The target is a YbaB/EbfC DNA-binding family protein from Cellulomonas.

Target sequence: MLPDMSVYSDPDEVLARVRDDIAAAQRRAVAAGEVRDRIDAIRGRASSPRGDVLVEVDVSGRLTDLELADEALDRGGRELSRLVVELVGRAGAEAGARAVAAMEEAFGADDGASAHLRAEVAQRWGATP

Starting minibinder sequence: NEEELDKKLEKALKLLKQVKKERKKLKKQIESLSSRGDDLSAFVKPLLQQLKKAVKRLKKLSKKVEKIVKKYRKERKKDKKKKKSKKKKKD

A model of the two together, with the target as the first chain:
């Protein structure tokens, strides 16, 4: 807190600061809503090297699409299952990285909300791609 | 003077209405984000914290503006009493 303003400080200066603070709060609220909508729309994708398996997840890691080419069915159930689990992990890391990027674009990389999300993503998926 | 004070009071009252309106909108936005984000709780939490901090800030701002409104109203009442006293002292 800067030097305490006296009881008789200029009210016009206080009102101007309040107006600026309202505008700043409005901008943060709009940005938060826009970021939430962007995060809802984010999908992470990963495919096998041969391109016969493609996985898509949302930012929570929920599977939103799975594409198997006919040749993927020749891998055998055990190999295919292991591959899908690996691809879900990679797709999740990508979705998390995109969510962090969206937060940082809206609030800056040094903002506490961005730092919190960056740490959470790292904890869940490891280093972002 | 009284005309200048009336303009200042009008400006302060307008700002107070704006602060209260924005605070209400923000509370509704917090509720909306909370209901939509069950599966995204980890990613929504920082956004909810941002909005909750903004609500607290707007509450503090409304209190500051209310104090200024009270000051201007008190000053306006003194000016009106002063003018009534001067008018009664004349013939």
């Amino acid at each position: 807190m800067l030097p305490d303003m006296s009881v008789y400080s200029d009210p016009d200066e206080v009102l101007a600061r309040v107006r600026d603070d309202i505008a700043a709060a409005q901008r943060r609220a709009v940005a938060a809503g826009e970021v939430r909508d962007r995060i809802d729309a984010i999908r992470g994708r990963a495919s096998s090297p041969r391109g016969d398996v493609l996985v898509e997840v949302d930012v929570s890691g929920r599977l939103t699409d799975l594409e198997l080419a006919d040749e993927a069915l020749d891998r055998g159930g055990r190999e295919l299952s292991r591959l899908v689990v690996e691809l879900v992990g990679r797709a999740g890391a990508e979705a998390g990285a995109r969510a962090v990027a969206a937060m940082e674009e809206a609030f800056g990389a040094d903002d506490g909300a961005s730092a919190h999300l960056r740490a959470e993503v790292a904890q869940r998926w490891g280093a972002t791609p | 003077n009284e005309e200048e004070l009336d303009k200042k009071l009008e400006k302060a009252l307008k700002l107070l209405k704006q602060v209260k309106k924005e605070r209400k909108k923000l509370k509704k936005q917090i509720e909306s984000l909370s209901s939509r984000g069950d599966d995204l709780s980890a990613f929504v939490k920082p956004l909810l914290q941002q909005l909750k901090k903004a609500v607290k800030r707007l509450k503090k701002l409304s209190k500051k503006v209310e104090k200024i409104v009270k000051k201007y109203r008190k000053e306006r009442k003194k000016d009106k009493k002063k003018k009534k006293s001067k008018k009664k002292k004349k013939d």

All structures and outcomes below were computed with a structural model, so they are plausible predictions that no measurement has confirmed.

## Variant 1: positions 12 and 22

The binder changes A12->I and E22->D left predicted binding essentially unchanged. Both lay in the binder's first helix. I12 rested against target P11 and D12, while the shorter acid at 22 formed a salt bridge with target R19. The binder shifted and lost some hydrophobic contacts, so gains and losses may have cancelled. The starting design remained the current lead.

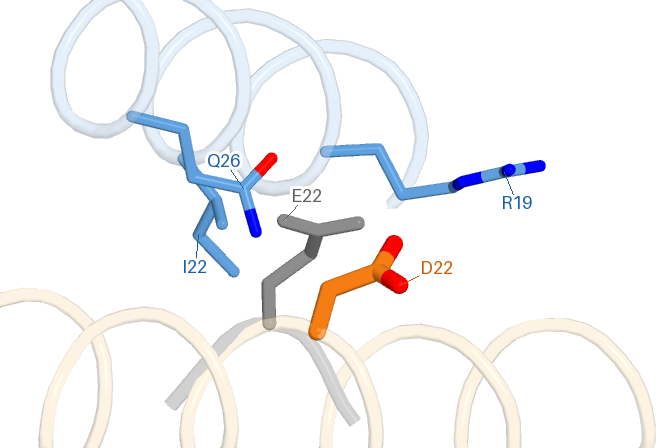
E22->D near target R19, I22 and Q26 (blue), with the old side chain (gray) overlaid on the pose of the new one (orange). Here and below, any dashes link polar atoms that lie close in one sampled model; some don't hold up in repeat predictions, and the text doesn't count them.

## Variant 2: positions 51 and 61

Predicted affinity decreased with L51->I and L61->F, both in the second helix. L51 had touched target A29 and A32, but isoleucine, which branches closer to the backbone, reached only the first. F61 kept leucine's contacts with target V18 and D21 and added target M5, so a wider reach did not guarantee a better design.

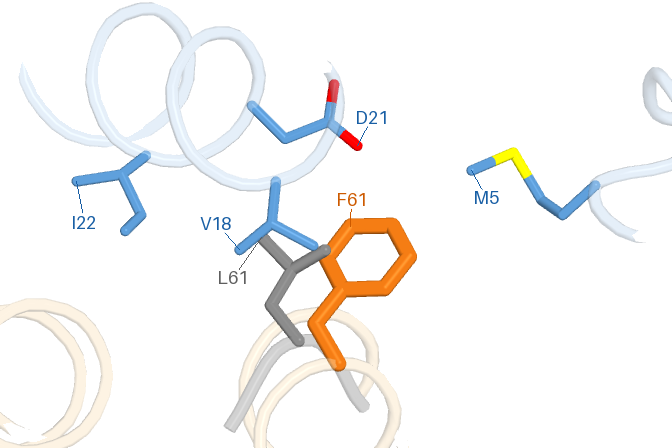
L61->F with target M5, V18, D21 and I22.

## Variant 3: positions 33 and 40

L33->W with L40->A was predicted to improve binding, and this variant became the current lead. In the first helix, L33 had lain against target R36 alone, whereas tryptophan also covered target A32 and G33. Such small residues leave a shallow surface that plausibly suits a broad, flat ring. L40 had only grazed the target, so shortening it probably cost little, though neither change was tested alone.

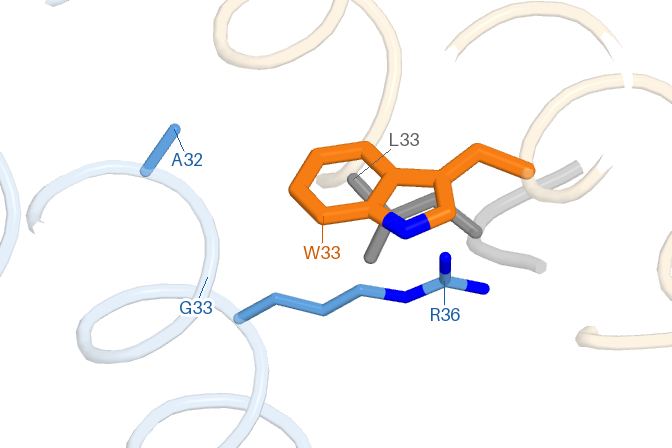
L33->W with target A32, G33 and R36.

## Variant 4: positions 19, 22 and 43

The combination of V19->F, E22->N and F43->Y ranked lower than the current lead. F19 added a contact with target V18, but N22 lacked glutamate's hydrogen bond to target Q26. In the second helix, Y43 hydrogen-bonded to target D40 and left target V121 and R124. Its hydroxyl may have drawn the ring away from a useful hydrophobic site.

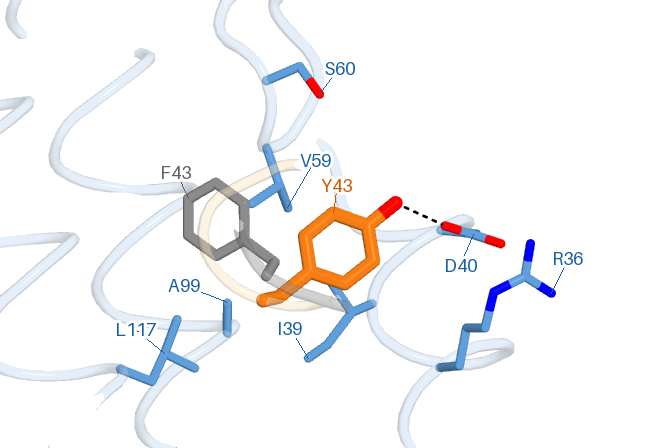
F43->Y with target R36, I39, D40, V59 and L117.

## Variant 5: positions 29 and 58

Q29->L and L58->V reduced predicted binding. L29 sat more firmly on target A29 than glutamine had. However, L58 in the second helix had spanned target I22 and A25, and valine lost the latter. Reaching a small residue such as alanine may require the longer side chain here.

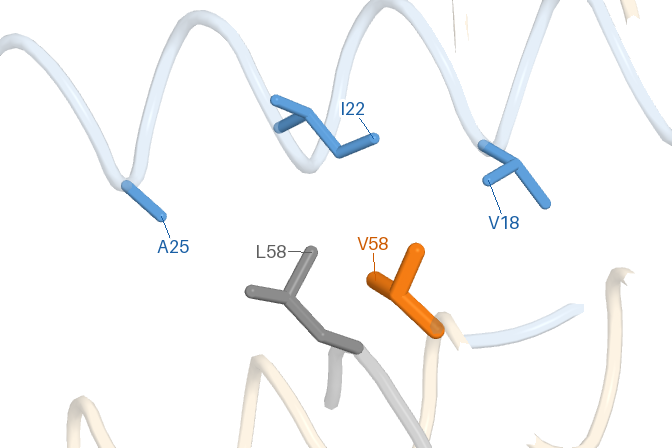
L58->V with target V18, I22 and A25.

## Variant 6: positions 22, 43 and 61

Predicted affinity increased with E22->P, F43->M and L61->V, and all three were carried forward. Flexible M43 kept target V59 and R124, exchanging target L117 and V121 for E120. V61 retained both of leucine's partners, and binder K53 gained a salt bridge to target D111. P22 lost the hydrogen bond to target Q26, and proline usually strains a helix, so the contacts did not fully explain the gain.

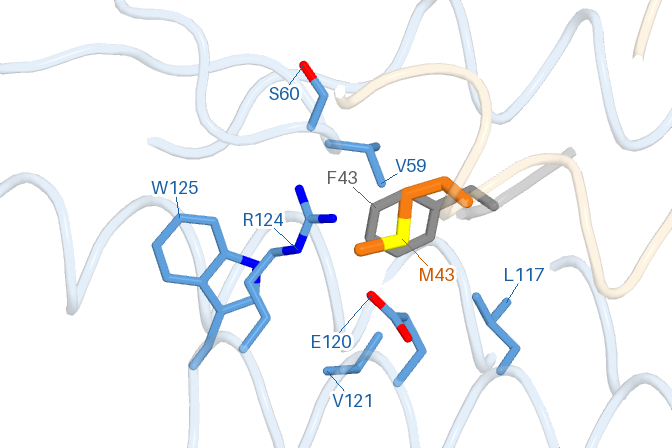
F43->M with target V59, L117, E120, V121 and R124.

## Variant 7: positions 42, 61 and 75

With A42->L, V61->R and E75->D, the design was less likely to bind, by the model. R61 formed a salt bridge with target D21, while positions 42 and 75 made little or no contact before or after. Elsewhere, W33 lost target A32 and G33, and L47 also lost target A32. The new charge pair may have been worth less than that packing.

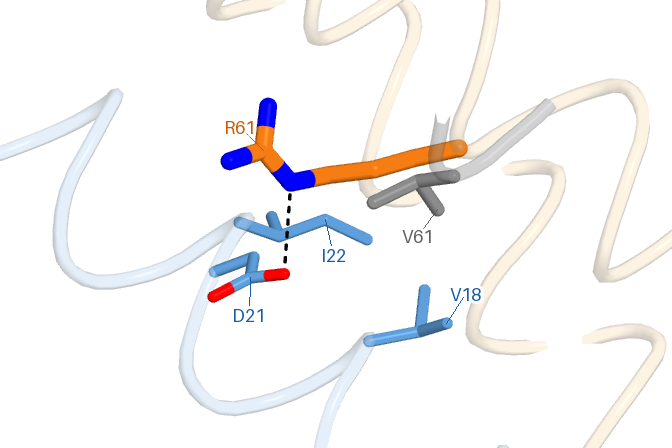
V61->R with target V18, D21 and I22.

## Variant 8: positions 15 and 42

L15->V and A42->M were together predicted to impair binding. In the first helix, V15 touched target L15 and V18, just as leucine had. A42 had brushed target E120 and R124, and methionine found no lasting partner. These small differences offered no clear explanation.

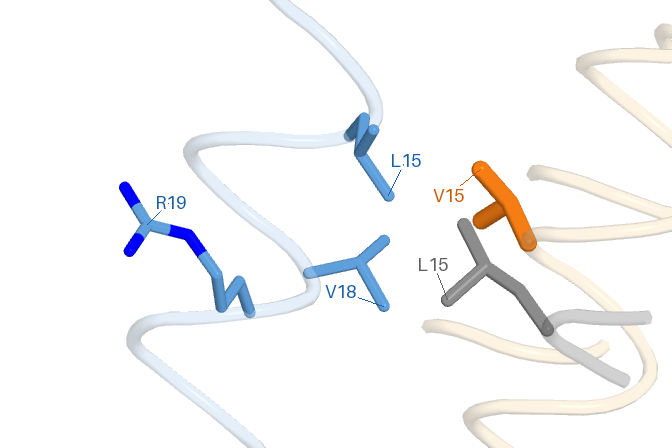
Binder L15->V with target L15, V18 and R19.

## Variant 9: positions 47 and 51

Shortening two leucines, through L47->V and L51->A, decreased predicted affinity. L47, in the second helix, had nestled among target A32, V35, R36 and M103, and valine no longer reached target V35. A51 lost target A29 and only skimmed target A32. The smaller side chains probably left this largely nonpolar patch underfilled.

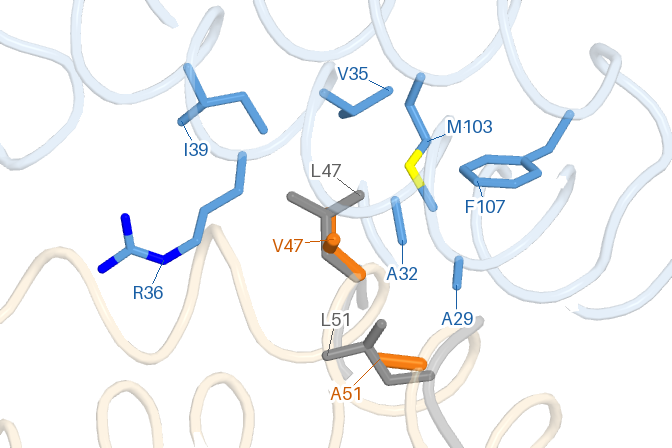
L47->V and L51->A with target A29, A32, V35, R36 and M103.

## Variant 10: positions 12, 22 and 36

A12->D, P22->T and R36->Q sharply reduced predicted binding. Binder R36 had formed a salt bridge with target D40, despite lying near the like charge of target R36. Glutamine hydrogen-bonded to that arginine but gave up the bridge, and the binder shifted. T22 gained a hydrogen bond to target Q26, while binder D12 put a charge beside hydrophobic target L15. Either the lost bridge or that charge could have contributed.

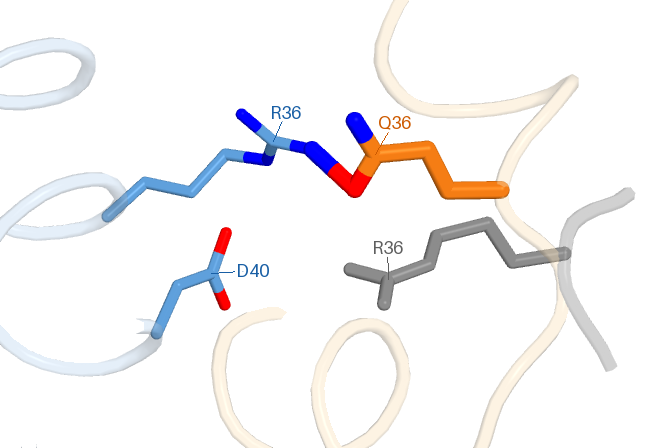
Binder R36->Q with target R36 and D40.

## Variant 11: positions 39, 47 and 68

The variant carrying D39->N, L47->Y and I68->E ranked far lower, and the model could not place it reliably on the target. In the current lead, D39 touched target S60, L47 filled the patch around target V35 and M103, and I68 met target V14. Tyrosine may have been too bulky for its site, and glutamate too polar for a valine partner.

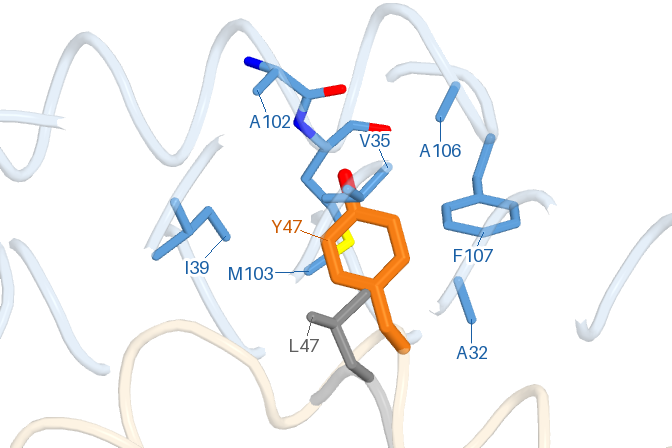
L47->Y overlaid on the current lead's pose, with target A32, V35, M103 and F107.

## Variant 12: positions 22 and 75

Predicted binding stayed about the same after P22->M and E75->I, and neither was kept. Methionine lay against target Q26 as proline had, and position 75 still made no lasting contact. Methionine generally suits a helix better, but no net benefit appeared here, and L58 lost touch with target I22.

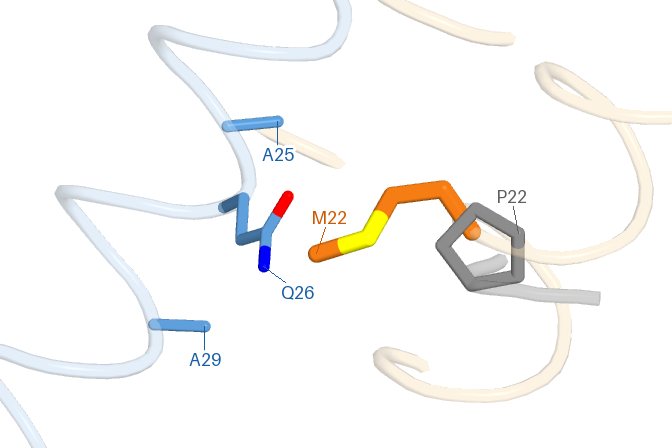
P22->M with target A25, Q26 and A29.

## Variant 13: positions 39, 47 and 50

D39->W, L47->I and Q50->Y caused a large decrease in predicted affinity. Q50 had hydrogen-bonded to target R28 and D111 and touched target F107 and A113, whereas tyrosine merely leaned on target R28. I47 lost target R36, the binder shifted, and the bridge from K53 to target D111 broke. W39 added target V59, apparently too little to compensate.

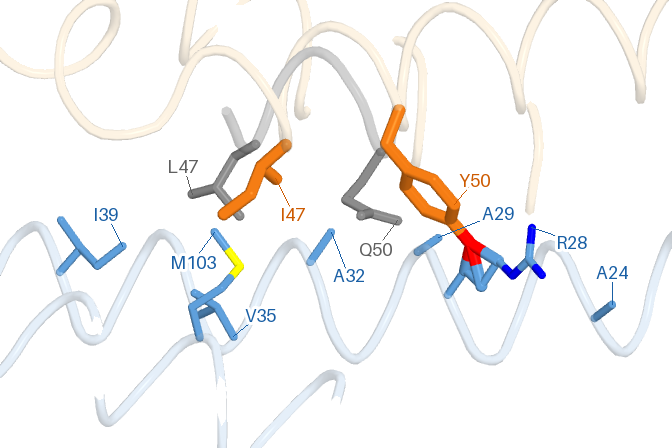
L47->I and Q50->Y with target R28, A32, V35 and M103.

## Variant 14: positions 15, 22 and 50

L15->V, P22->M and Q50->M improved predicted binding, making this variant the current lead. M50 gave up glutamine's hydrogen bonds but lay against target R28 and F107, where a flexible nonpolar chain could suit both the arginine's hydrocarbon stem and the aromatic ring. V15 added target R19, M22 spread onto target I22 and A25, and binder K25 gained a hydrogen bond to target Q26.

Variants 8 and 12 had included the first two changes without benefit, which makes Q50->M tempting to credit. Both made new contacts here, however, so the gain may have depended on the combination.

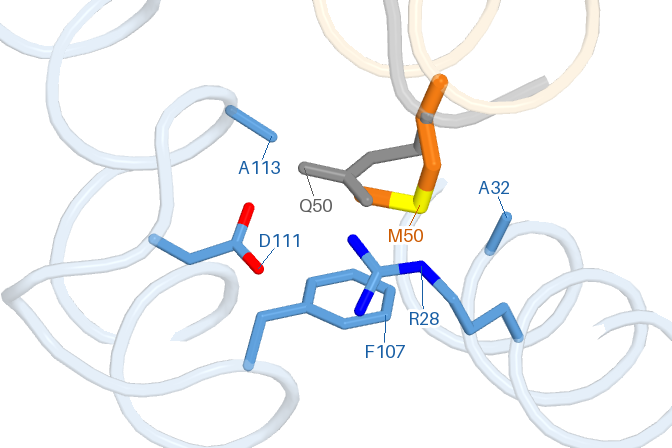
Q50->M with target R28, F107, D111 and A113.

## Variant 15: positions 18, 26 and 43

With Q18->E, L26->V and M43->F, the design ranked about level with the current lead, which was retained. E18 formed a salt bridge with target R19, and position 26 stayed marginal. F43 kept target V59 and traded target V121 for L117 and R124. Any benefit may have been offset as M22 lost target A25 and K25 lost its hydrogen bond.

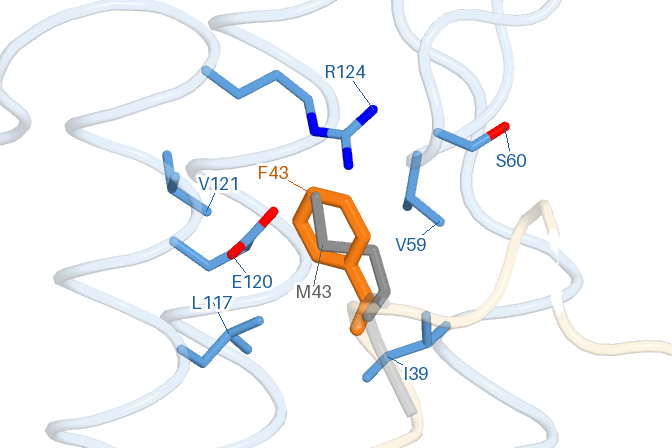
M43->F with target V59, L117, V121 and R124.

## Variant 16: positions 36 and 47

R36->Q and L47->R were predicted to impair binding severely, and no dependable arrangement of the complex emerged. L47 had been surrounded by target A32, V35, R36, M103 and F107. Arginine there would bury a positive charge in a mostly hydrophobic pocket beside another arginine. Glutamine at 36 also could not keep the salt bridge to target D40, so both changes were suspect.

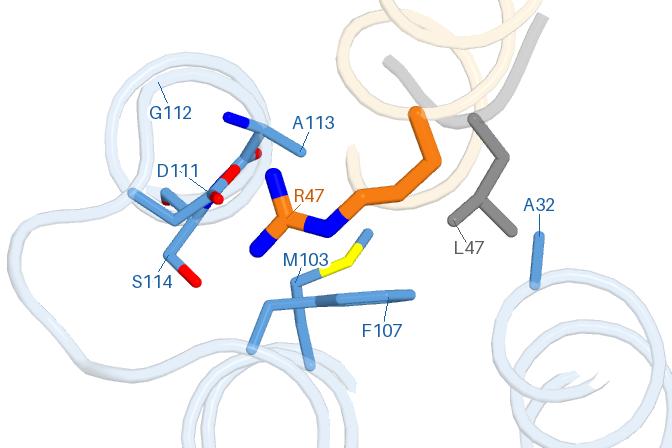
L47->R overlaid on the current lead's pose, with target A32, M103, F107 and D111.

## Variant 17: positions 15, 46 and 58

V15->D, P46->S and L58->D made the design far less likely to bind, by the model, and left its placement uncertain. V15 had touched target L15, V18 and R19, and L58 had touched target D21, I22 and A25. Aspartates would bring charge onto this mostly nonpolar stripe, one of them beside another acid. Serine probably also weakened the packing that P46 had made with target A113, H116 and L117.

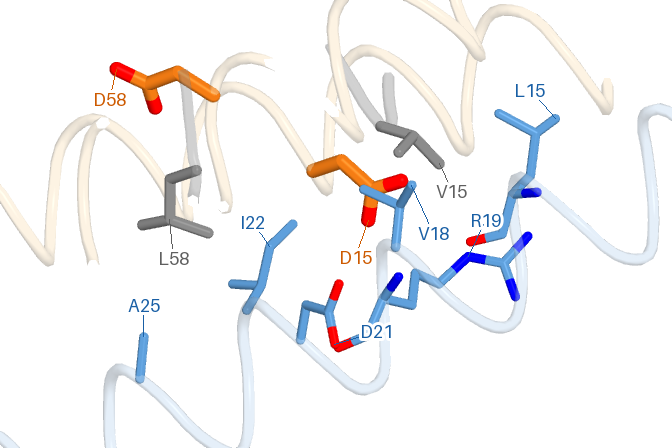
L58->D and V15->D overlaid on the current lead's pose, with target L15, V18, D21, I22 and A25.

## What the predictions favor

Variant 14 was the best design overall and ranked far higher than the start. Its net changes were L15->V, E22->M, L33->W, L40->A, F43->M, Q50->M and L61->V.

Final sequence: NEEELDKKLEKALKVLKQVKKMRKKLKKQIESWSSRGDDASAMVKPLLQMLKKAVKRLKKVSKKVEKIVKKYRKERKKDKKKKKSKKKKKD

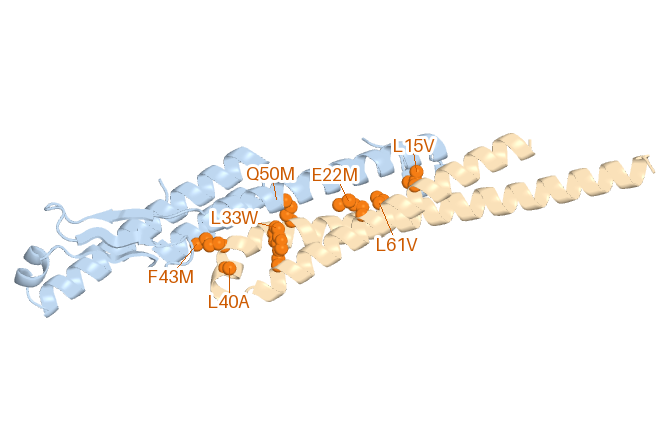
The final complex, with the target in pale blue, the binder in pale orange and side chains that differ from the start as orange spheres.

The predictions favor a continuous nonpolar face along the target helix bearing L15, V18, I22 and A25. The binder supplied this with V15, V19 and M22 from its first helix, and L58, V61, V65 and I68 from its second. They also favor leucine at binder position 47, against target V35, M103 and F107. Every variant that replaced it ranked lower, although each carried other changes too.

Around that leucine, the favored binder has a broad ring at 33 over target A32 and G33, a flexible nonpolar chain at 50 against target R28 and F107, and methionine or phenylalanine at 43 near target V59. It keeps P46 and L51 for packing, and arginines at 36 and 57 to pair with target D40 and D21.

The predictions argue against charges at binder positions 15, 47, 58 and 68, shorter side chains at 47, 51 and 58, and tyrosine at 43, 47 or 50. They give no support to trading established hydrophobic packing for an extra salt bridge.